# Mutations in a nanobody designed against FliT

The target is the flagellar protein FliT from Aneurinibacillus.

Target sequence: MTEEWTNQKEKLFVEFKKQTLIQLSAVREEDTWRFSQSVAACAQLIAQINQLEVQDLDGYKNTLQQIGQDIVNMRTEISNLLPAWHEKVRRKMLQEQTSRKVKNVYEEEEYIPPIFMDKRK

Starting nanobody, numbered sequentially rather than by an antibody scheme: QVQLAESGGGLVQAGGSLRLSCAASGRTSSIYAMGWFRQAPGKERDFVAGILVNDGSTYYADSVKGRFTITRDNYKNTLYLQMDSLKPEDTAVYYCKGRTYDGSSLTFDDVWGQGTLVTVSS

None of these binders has been made or tested, and all structures and binding effects are computed predictions.

## Leu106→Arg

The first mutant, Leu106→Arg, is predicted to reduce binding greatly. In the starting design, this CDR3 leucine nestles among FliT's Phe13, Val54, Leu64 and Gln65, while its backbone hydrogen-bonds to FliT's Lys9. With arginine there, the nanobody cannot be placed reliably on the target. A long, charged side chain probably cannot make up for the water it sheds in such a largely nonpolar site. The starting design remains the current lead.

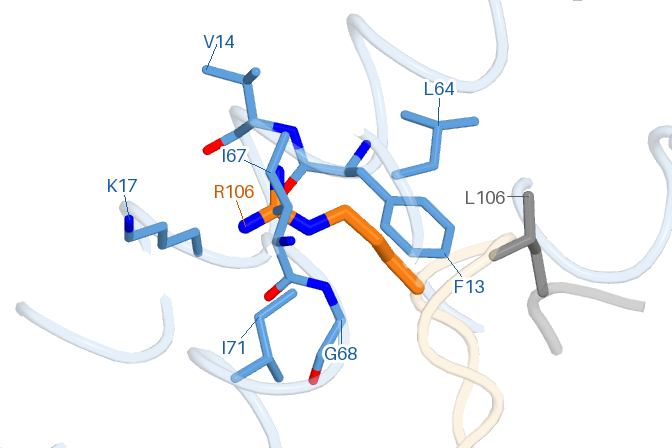
Leu106→Arg overlaid on the earlier pose, with the old side chain gray, the new one orange and FliT residues, including Phe13, Lys17 and Leu64, blue. These views use one predicted model apiece and draw its polar contacts as dashes; the text follows the consensus of the predictions, so the two can differ.

## Tyr101→Phe and Ser104→Asn

Against the current lead, the mutant with Tyr101→Phe and Ser104→Asn is predicted to be far worse. In the lead's CDR3, Tyr101 lies against FliT's Phe13, Gly68 and Val72, and the Ser104 backbone hydrogen-bonds to FliT's Lys61. The mutant has no dependable binding geometry, and this comparison cannot separate the two mutations. The pair is dropped.

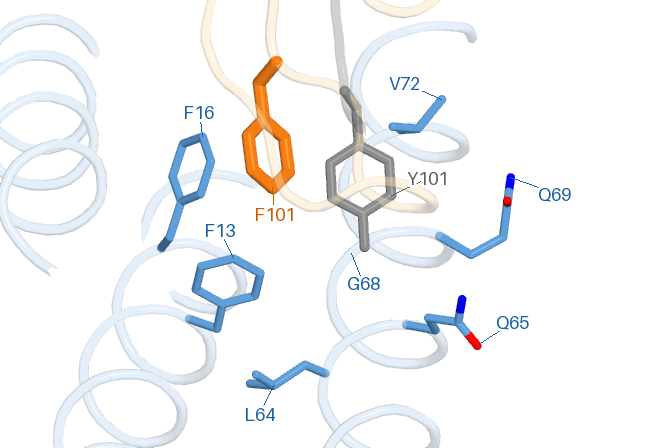
Tyr101→Phe beside FliT's Phe13, Gln65, Gly68 and Val72.

## Leu52→Asn

Modelling places Leu52→Asn above the current lead. The CDR2 leucine rests against FliT's Ser79, whereas asparagine only grazes FliT's Thr76, and the nanobody's Tyr59 loses its hydrogen bond to the Ser79 backbone. A small amide may suit this polar stretch of helix better than a hydrocarbon, but the contacts alone do not explain the gain. The mutant becomes the current lead.

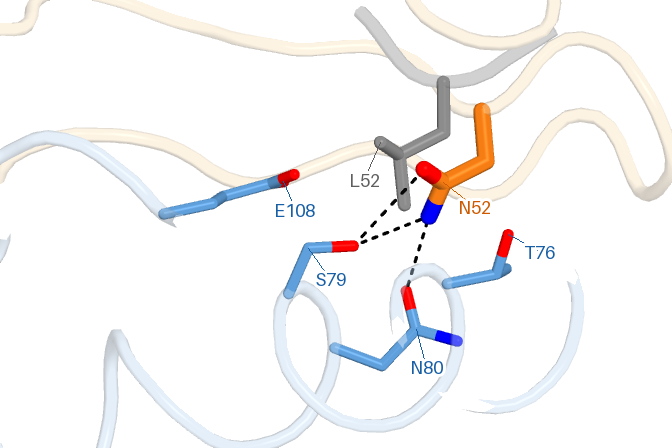
Leu52→Asn beside FliT's Thr76, Ser79 and Asn80.

## Tyr101→Trp

For Tyr101→Trp, the prediction is sharply reduced binding. In the current lead, the tyrosine covers FliT's Gly68 and Val72 and hydrogen-bonds to the backbone of FliT's Gln65. The tryptophan mutant yields no trustworthy complex. Glycine leaves a shallow hollow on a helix, and this one may accommodate a single ring more readily than a broad indole. The lead is unchanged.

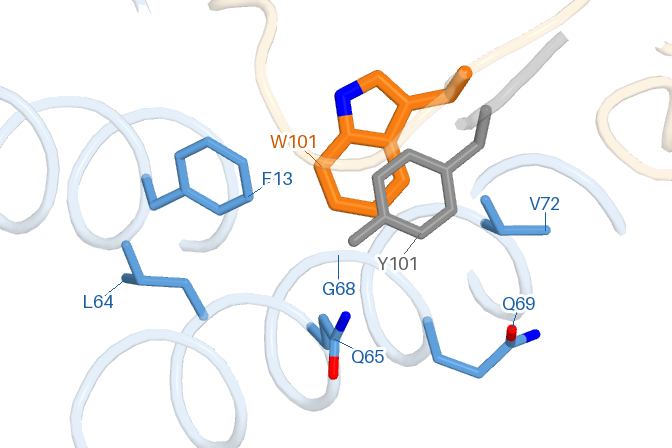
Tyr101→Trp overlaid on the earlier pose, near FliT's Phe13, Gly68 and Val72.

## Arg99→Tyr

Compared with the current lead, Arg99→Tyr comes out far worse in the model. This CDR3 arginine sits near FliT's Arg75, and a neutral replacement would remove that pairing of like charges. Yet the mutant's position on FliT becomes uncertain. The contacts offer no clear reason, though a rigid, bulky ring may fit poorly here. Arg99 stays.

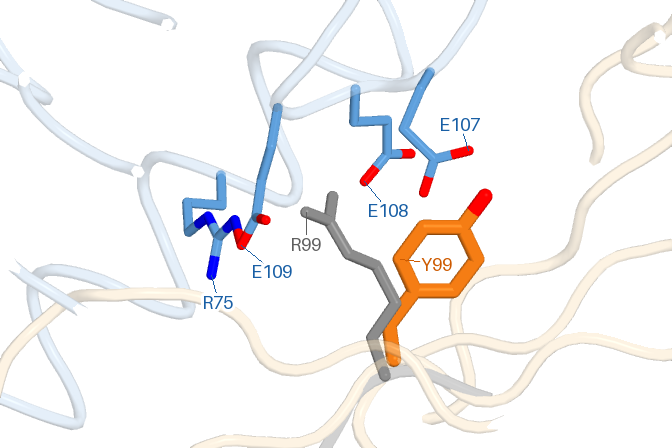
Arg99→Tyr overlaid on the earlier pose, near FliT's Arg75, Glu107, Glu108 and Glu109.

## Ala33→Tyr and Gly103→Pro

The calculation ranks Ala33→Tyr with Gly103→Pro above the current lead. Ala33 in CDR1 has no persistent contact with the target, but tyrosine reaches FliT's Ser79. In CDR3, proline preserves the glycine's backbone hydrogen bond to FliT's Gln65 and also leans against that residue.

The nanobody shifts: its framework Asp46 forms a salt bridge with FliT's Arg90, its Phe47 meets FliT's Pro83, and its Arg99 hydrogen-bonds to Ser79. In exchange, its Tyr59 leaves Ser79 and Pro83, and its Tyr101 loses the bond to the Gln65 backbone. Added surface and a stiffer loop may both help, but neither mutation can be credited alone. Both enter the current lead.

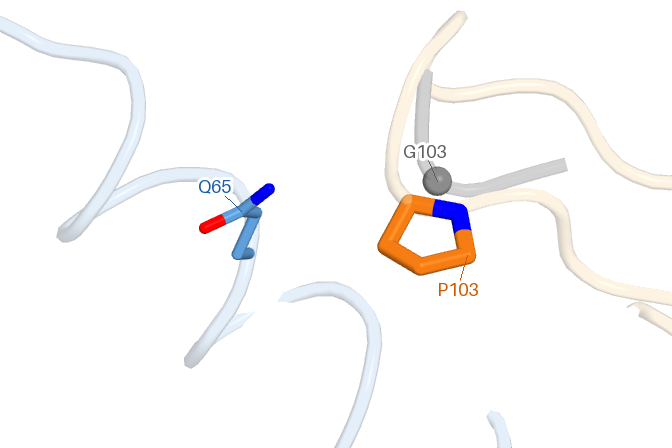
Gly103→Pro beside FliT's Gln65.

## Arg99→Met and Leu106→Ile

Together, Arg99→Met and Leu106→Ile are expected to weaken binding greatly. Methionine lies along FliT's Arg75 without charge repulsion, but gives up the arginine's hydrogen bonds to the Arg75 backbone and FliT's Ser79. Isoleucine keeps the leucine's partners and adds FliT's Lys61, while the nanobody's Phe108 gains contact with FliT's Gly68 and Val72. More contacts evidently need not mean a better fit. The β-branched isoleucine may sit awkwardly, though its effect is not isolated. Neither mutation is kept.

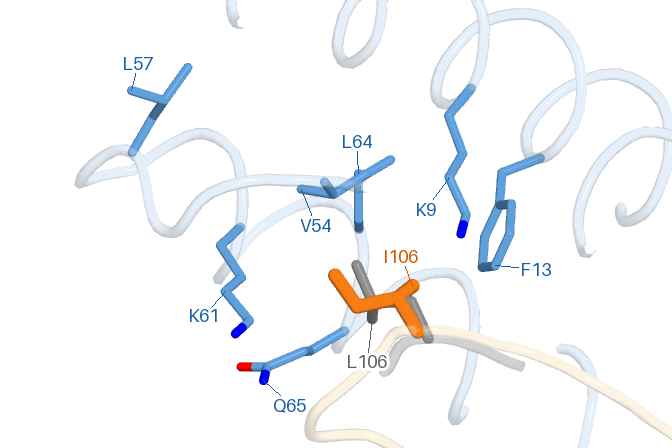
Leu106→Ile among FliT's Lys9, Phe13, Val54, Lys61 and Leu64.

## Tyr101→Phe

Relative to the current lead, Tyr101→Phe on its own is predicted to be better. The tyrosine now touches FliT's Gly68 and Val72 without any hydrogen bond to the target. Phenylalanine keeps these contacts and also reaches FliT's Phe13, probably because a ring without a hydroxyl settles more easily into a nonpolar patch. As the pose adjusts, the nanobody's Tyr59 loses its hydrogen bond to FliT's Asn80, and its Asp62 approaches the like charge of FliT's Glu87.

The mutation is carried forward. Its earlier poor showing may reflect the accompanying Ser104→Asn or the different background.

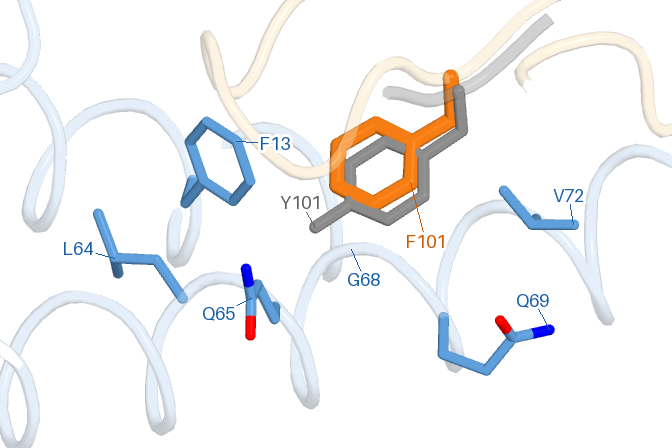
Tyr101→Phe with FliT's Phe13, Leu64, Gly68 and Val72.

## Tyr32→Asn and Arg99→Ile

Modelling puts Tyr32→Asn with Arg99→Ile about level with the current lead. In CDR1, asparagine retains the tyrosine's contact with FliT's Val72 and adds a hydrogen bond to FliT's Gln69. Isoleucine replaces the repulsion from FliT's Arg75 with packing but forfeits the hydrogen bond to FliT's Ser79. The nanobody also shifts, picking up contacts with FliT's Thr76, Asn80 and Ile115. Gains and losses appear to cancel, and the lead stands.

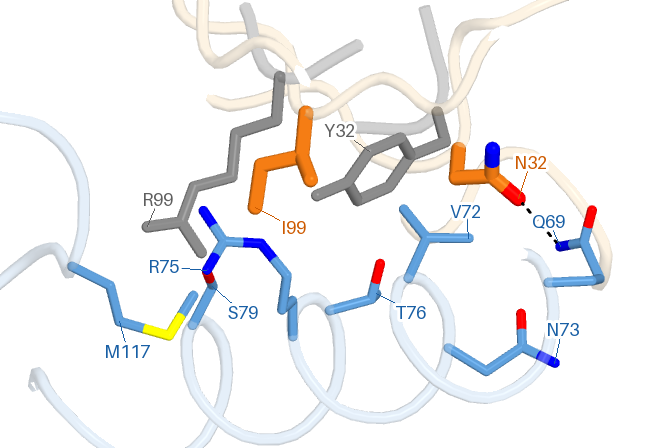
Tyr32→Asn and Arg99→Ile along FliT's Gln69, Val72, Arg75 and Ser79.

## Phe101→Thr and Leu106→Met

The prediction for Phe101→Thr with Leu106→Met is much weaker binding. Threonine keeps FliT's Val72 but no longer spans its Phe13 and Gly68. Methionine preserves most of the leucine's contacts, losing the packing against FliT's Lys9, and the nanobody's Pro103 parts from FliT's Gln65. Loss of the aromatic ring is a plausible cause, although the more flexible methionine may contribute. Both mutations are discarded.

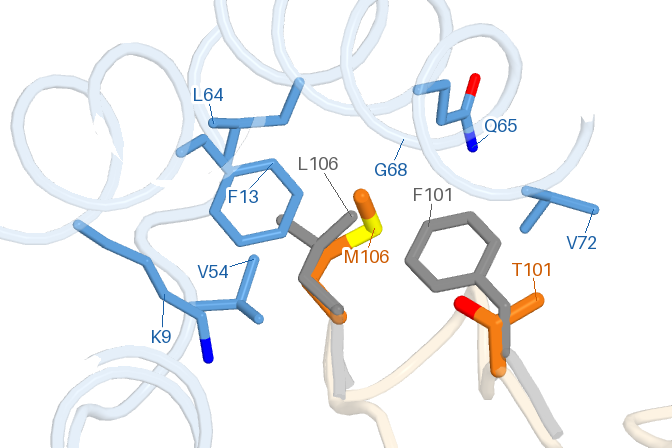
Phe101→Thr and Leu106→Met among FliT's Lys9, Phe13, Leu64, Gly68 and Val72.

## Ser104→Lys

Set against the current lead, Ser104→Lys is computed to be roughly equivalent. The backbone hydrogen bond to FliT's Lys61 survives, and the nanobody's Tyr59 regains its bond to FliT's Asn80. Because position 104 engages the target through its main chain, it can apparently accept at least this very different side chain. The lead keeps serine.

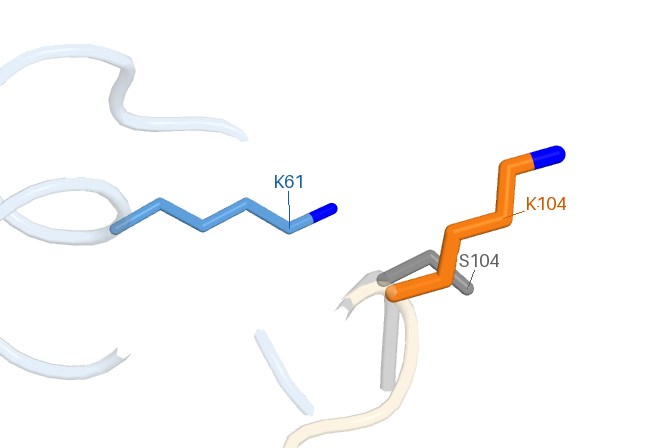
Ser104→Lys beside FliT's Lys61.

## Tyr59→Phe and Phe108→Tyr

The calculation places Tyr59→Phe with Phe108→Tyr far below the current lead. Tyr59 in CDR2 rests on FliT's Asn80. Phe108 in CDR3 occupies a pocket lined by FliT's Phe13, Phe16, Ile46 and Ile71, with its backbone hydrogen-bonded to FliT's Asn50. No convincing arrangement emerges for the mutant. Burying a hydroxyl in that oily pocket is likely to be costly, but removing one at position 59 could also matter. The lead is retained.

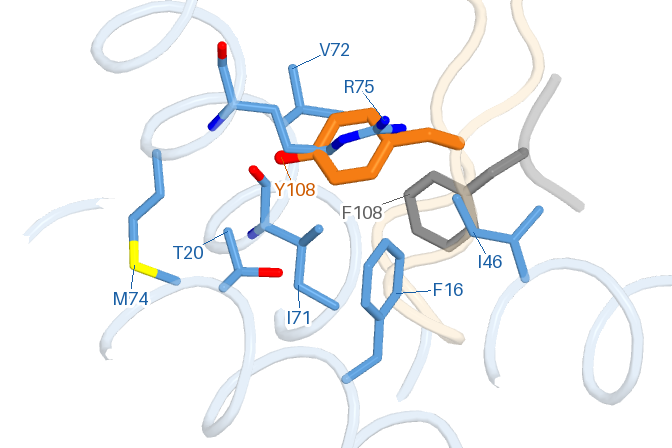
Phe108→Tyr overlaid on the earlier pose, near FliT's Phe16, Ile46 and Ile71.

## Tyr33→Gln and Phe101→Leu

Combining Tyr33→Gln and Phe101→Leu is predicted to reduce binding severely. The nanobody adopts a different pose, in which position 33 leaves FliT's Ser79 for its Ile115 and Phe116. Leucine loses the ring's contact with FliT's Phe13 and only skims the target's Gly68, Ile71 and Val72. Hydrophobicity alone may not replace a flat aromatic face, though either mutation could drive the rearrangement. Neither is adopted.

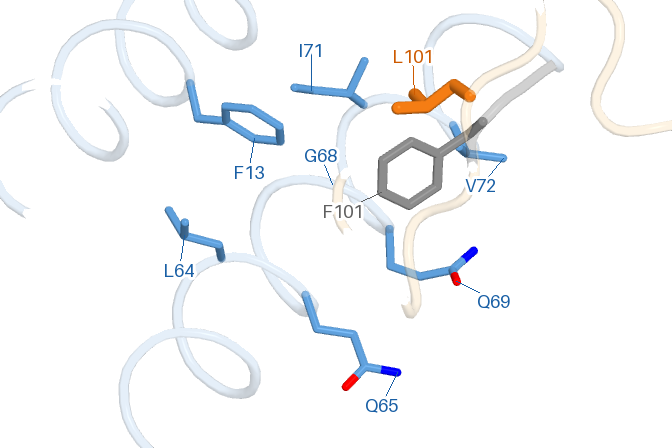
Phe101→Leu near FliT's Phe13, Gly68, Ile71 and Val72.

## Ser105→Asp and Asp110→Ser

Next to the current lead, the CDR3 mutant with Ser105→Asp and Asp110→Ser is modelled as far worse. The Ser105 backbone hydrogen-bonds to FliT's Lys9, whereas aspartate merely brushes that lysine despite its opposite charge. The pose shifts, and the nanobody's Leu106 no longer presses against Lys9. At position 110, faint contacts with FliT's Arg75 and Glu109 disappear. Disturbance around Lys9 seems the likelier cause, but the effects are not separated. The lead is unchanged.

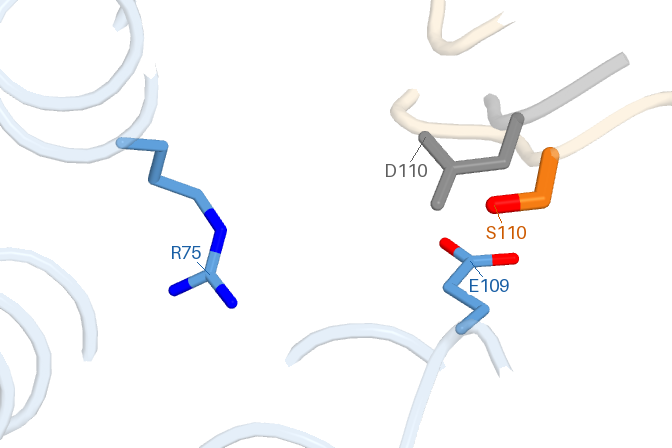
Asp110→Ser near FliT's Arg75 and Glu109.

## Leu106→Asp

Modelling ranks Leu106→Asp far beneath the current lead. In a shifted pose, aspartate abandons the leucine's site among FliT's Lys9, Phe13, Val54, Leu64 and Gln65 and contacts FliT's Lys92 instead. The nanobody's Pro103 also loses its hydrogen bond to Gln65. Taken with the arginine mutant, this suggests that the site disfavors charge of either sign. Leu106 stays.

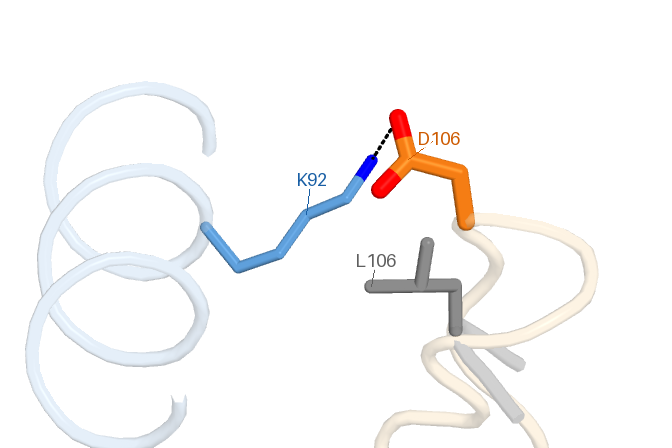
Leu106→Asp beside FliT's Lys92, with the earlier nanobody overlaid on the new pose.

## Arg99→Asn

Arg99→Asn is predicted to leave binding essentially unchanged. Asparagine makes only glancing contact with FliT's Arg75, removing both the charge repulsion and the hydrogen bond to FliT's Ser79. Elsewhere, the nanobody's Tyr33 meets FliT's Thr76 and its Tyr59 hydrogen-bonds to FliT's Asn80, while its Leu106 loses packing against FliT's Lys9. Arginine therefore seems dispensable, which casts more suspicion on isoleucine in the earlier Arg99→Met and Leu106→Ile mutant. The current lead stands.

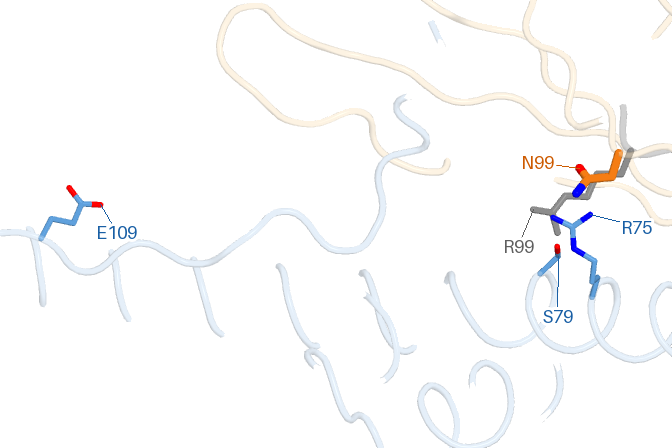
Arg99→Asn near FliT's Arg75, Ser79 and Glu109.

## The final design

The best design overall carries Ala33→Tyr, Leu52→Asn, Tyr101→Phe and Gly103→Pro. It is predicted to be far better than the starting nanobody, and its interface is modelled with confidence.

Final sequence: QVQLAESGGGLVQAGGSLRLSCAASGRTSSIYYMGWFRQAPGKERDFVAGINVNDGSTYYADSVKGRFTITRDNYKNTLYLQMDSLKPEDTAVYYCKGRTFDPSSLTFDDVWGQGTLVTVSS

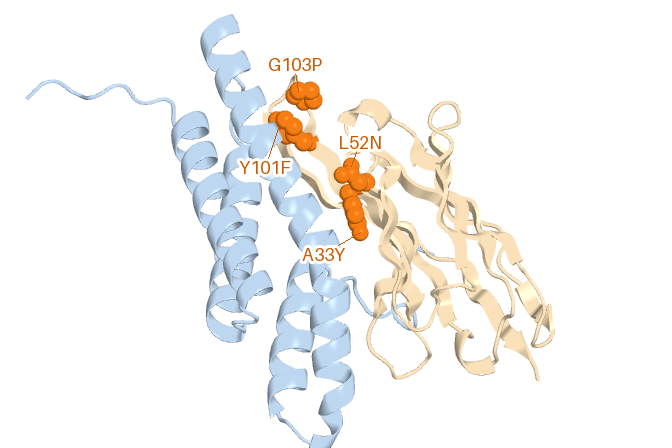
The whole final complex, with FliT pale blue, the nanobody pale orange and the side chains that differ from the start as orange spheres.

## What FliT asks of a binder

The predictions favor a CDR3 that gathers hydrophobic side chains around FliT's Phe13. Phenylalanine is the preferred residue at nanobody position 101 in the later background, lying over FliT's Gly68 and Val72. Leucine at 106 fills the site by FliT's Val54 and Leu64, and phenylalanine at 108 occupies the pocket by FliT's Phe16, Ile46 and Ile71. The loop's backbone supports these anchors with hydrogen bonds to FliT's Lys9, Asn50, Lys61 and Gln65.

Around this core, the predictions favor a small, polar asparagine at nanobody position 52, and tyrosine at 33 together with proline at 103. The framework's Asp46 and Phe47 extend the interface to FliT's Arg90 and Pro83. Some nanobody positions allow latitude: 104 accepts lysine, and 99 accepts asparagine, or isoleucine alongside Asn32.

The clearest things to avoid in the binder are a charge at 106, tryptophan at 101 and tyrosine at 99. Paired mutations also argue, less conclusively, against nonaromatic residues at 101, aspartate at 105, isoleucine or methionine at 106, and a hydroxyl at 108. At the anchors, the predictions favor a close match in shape as well as nonpolar character.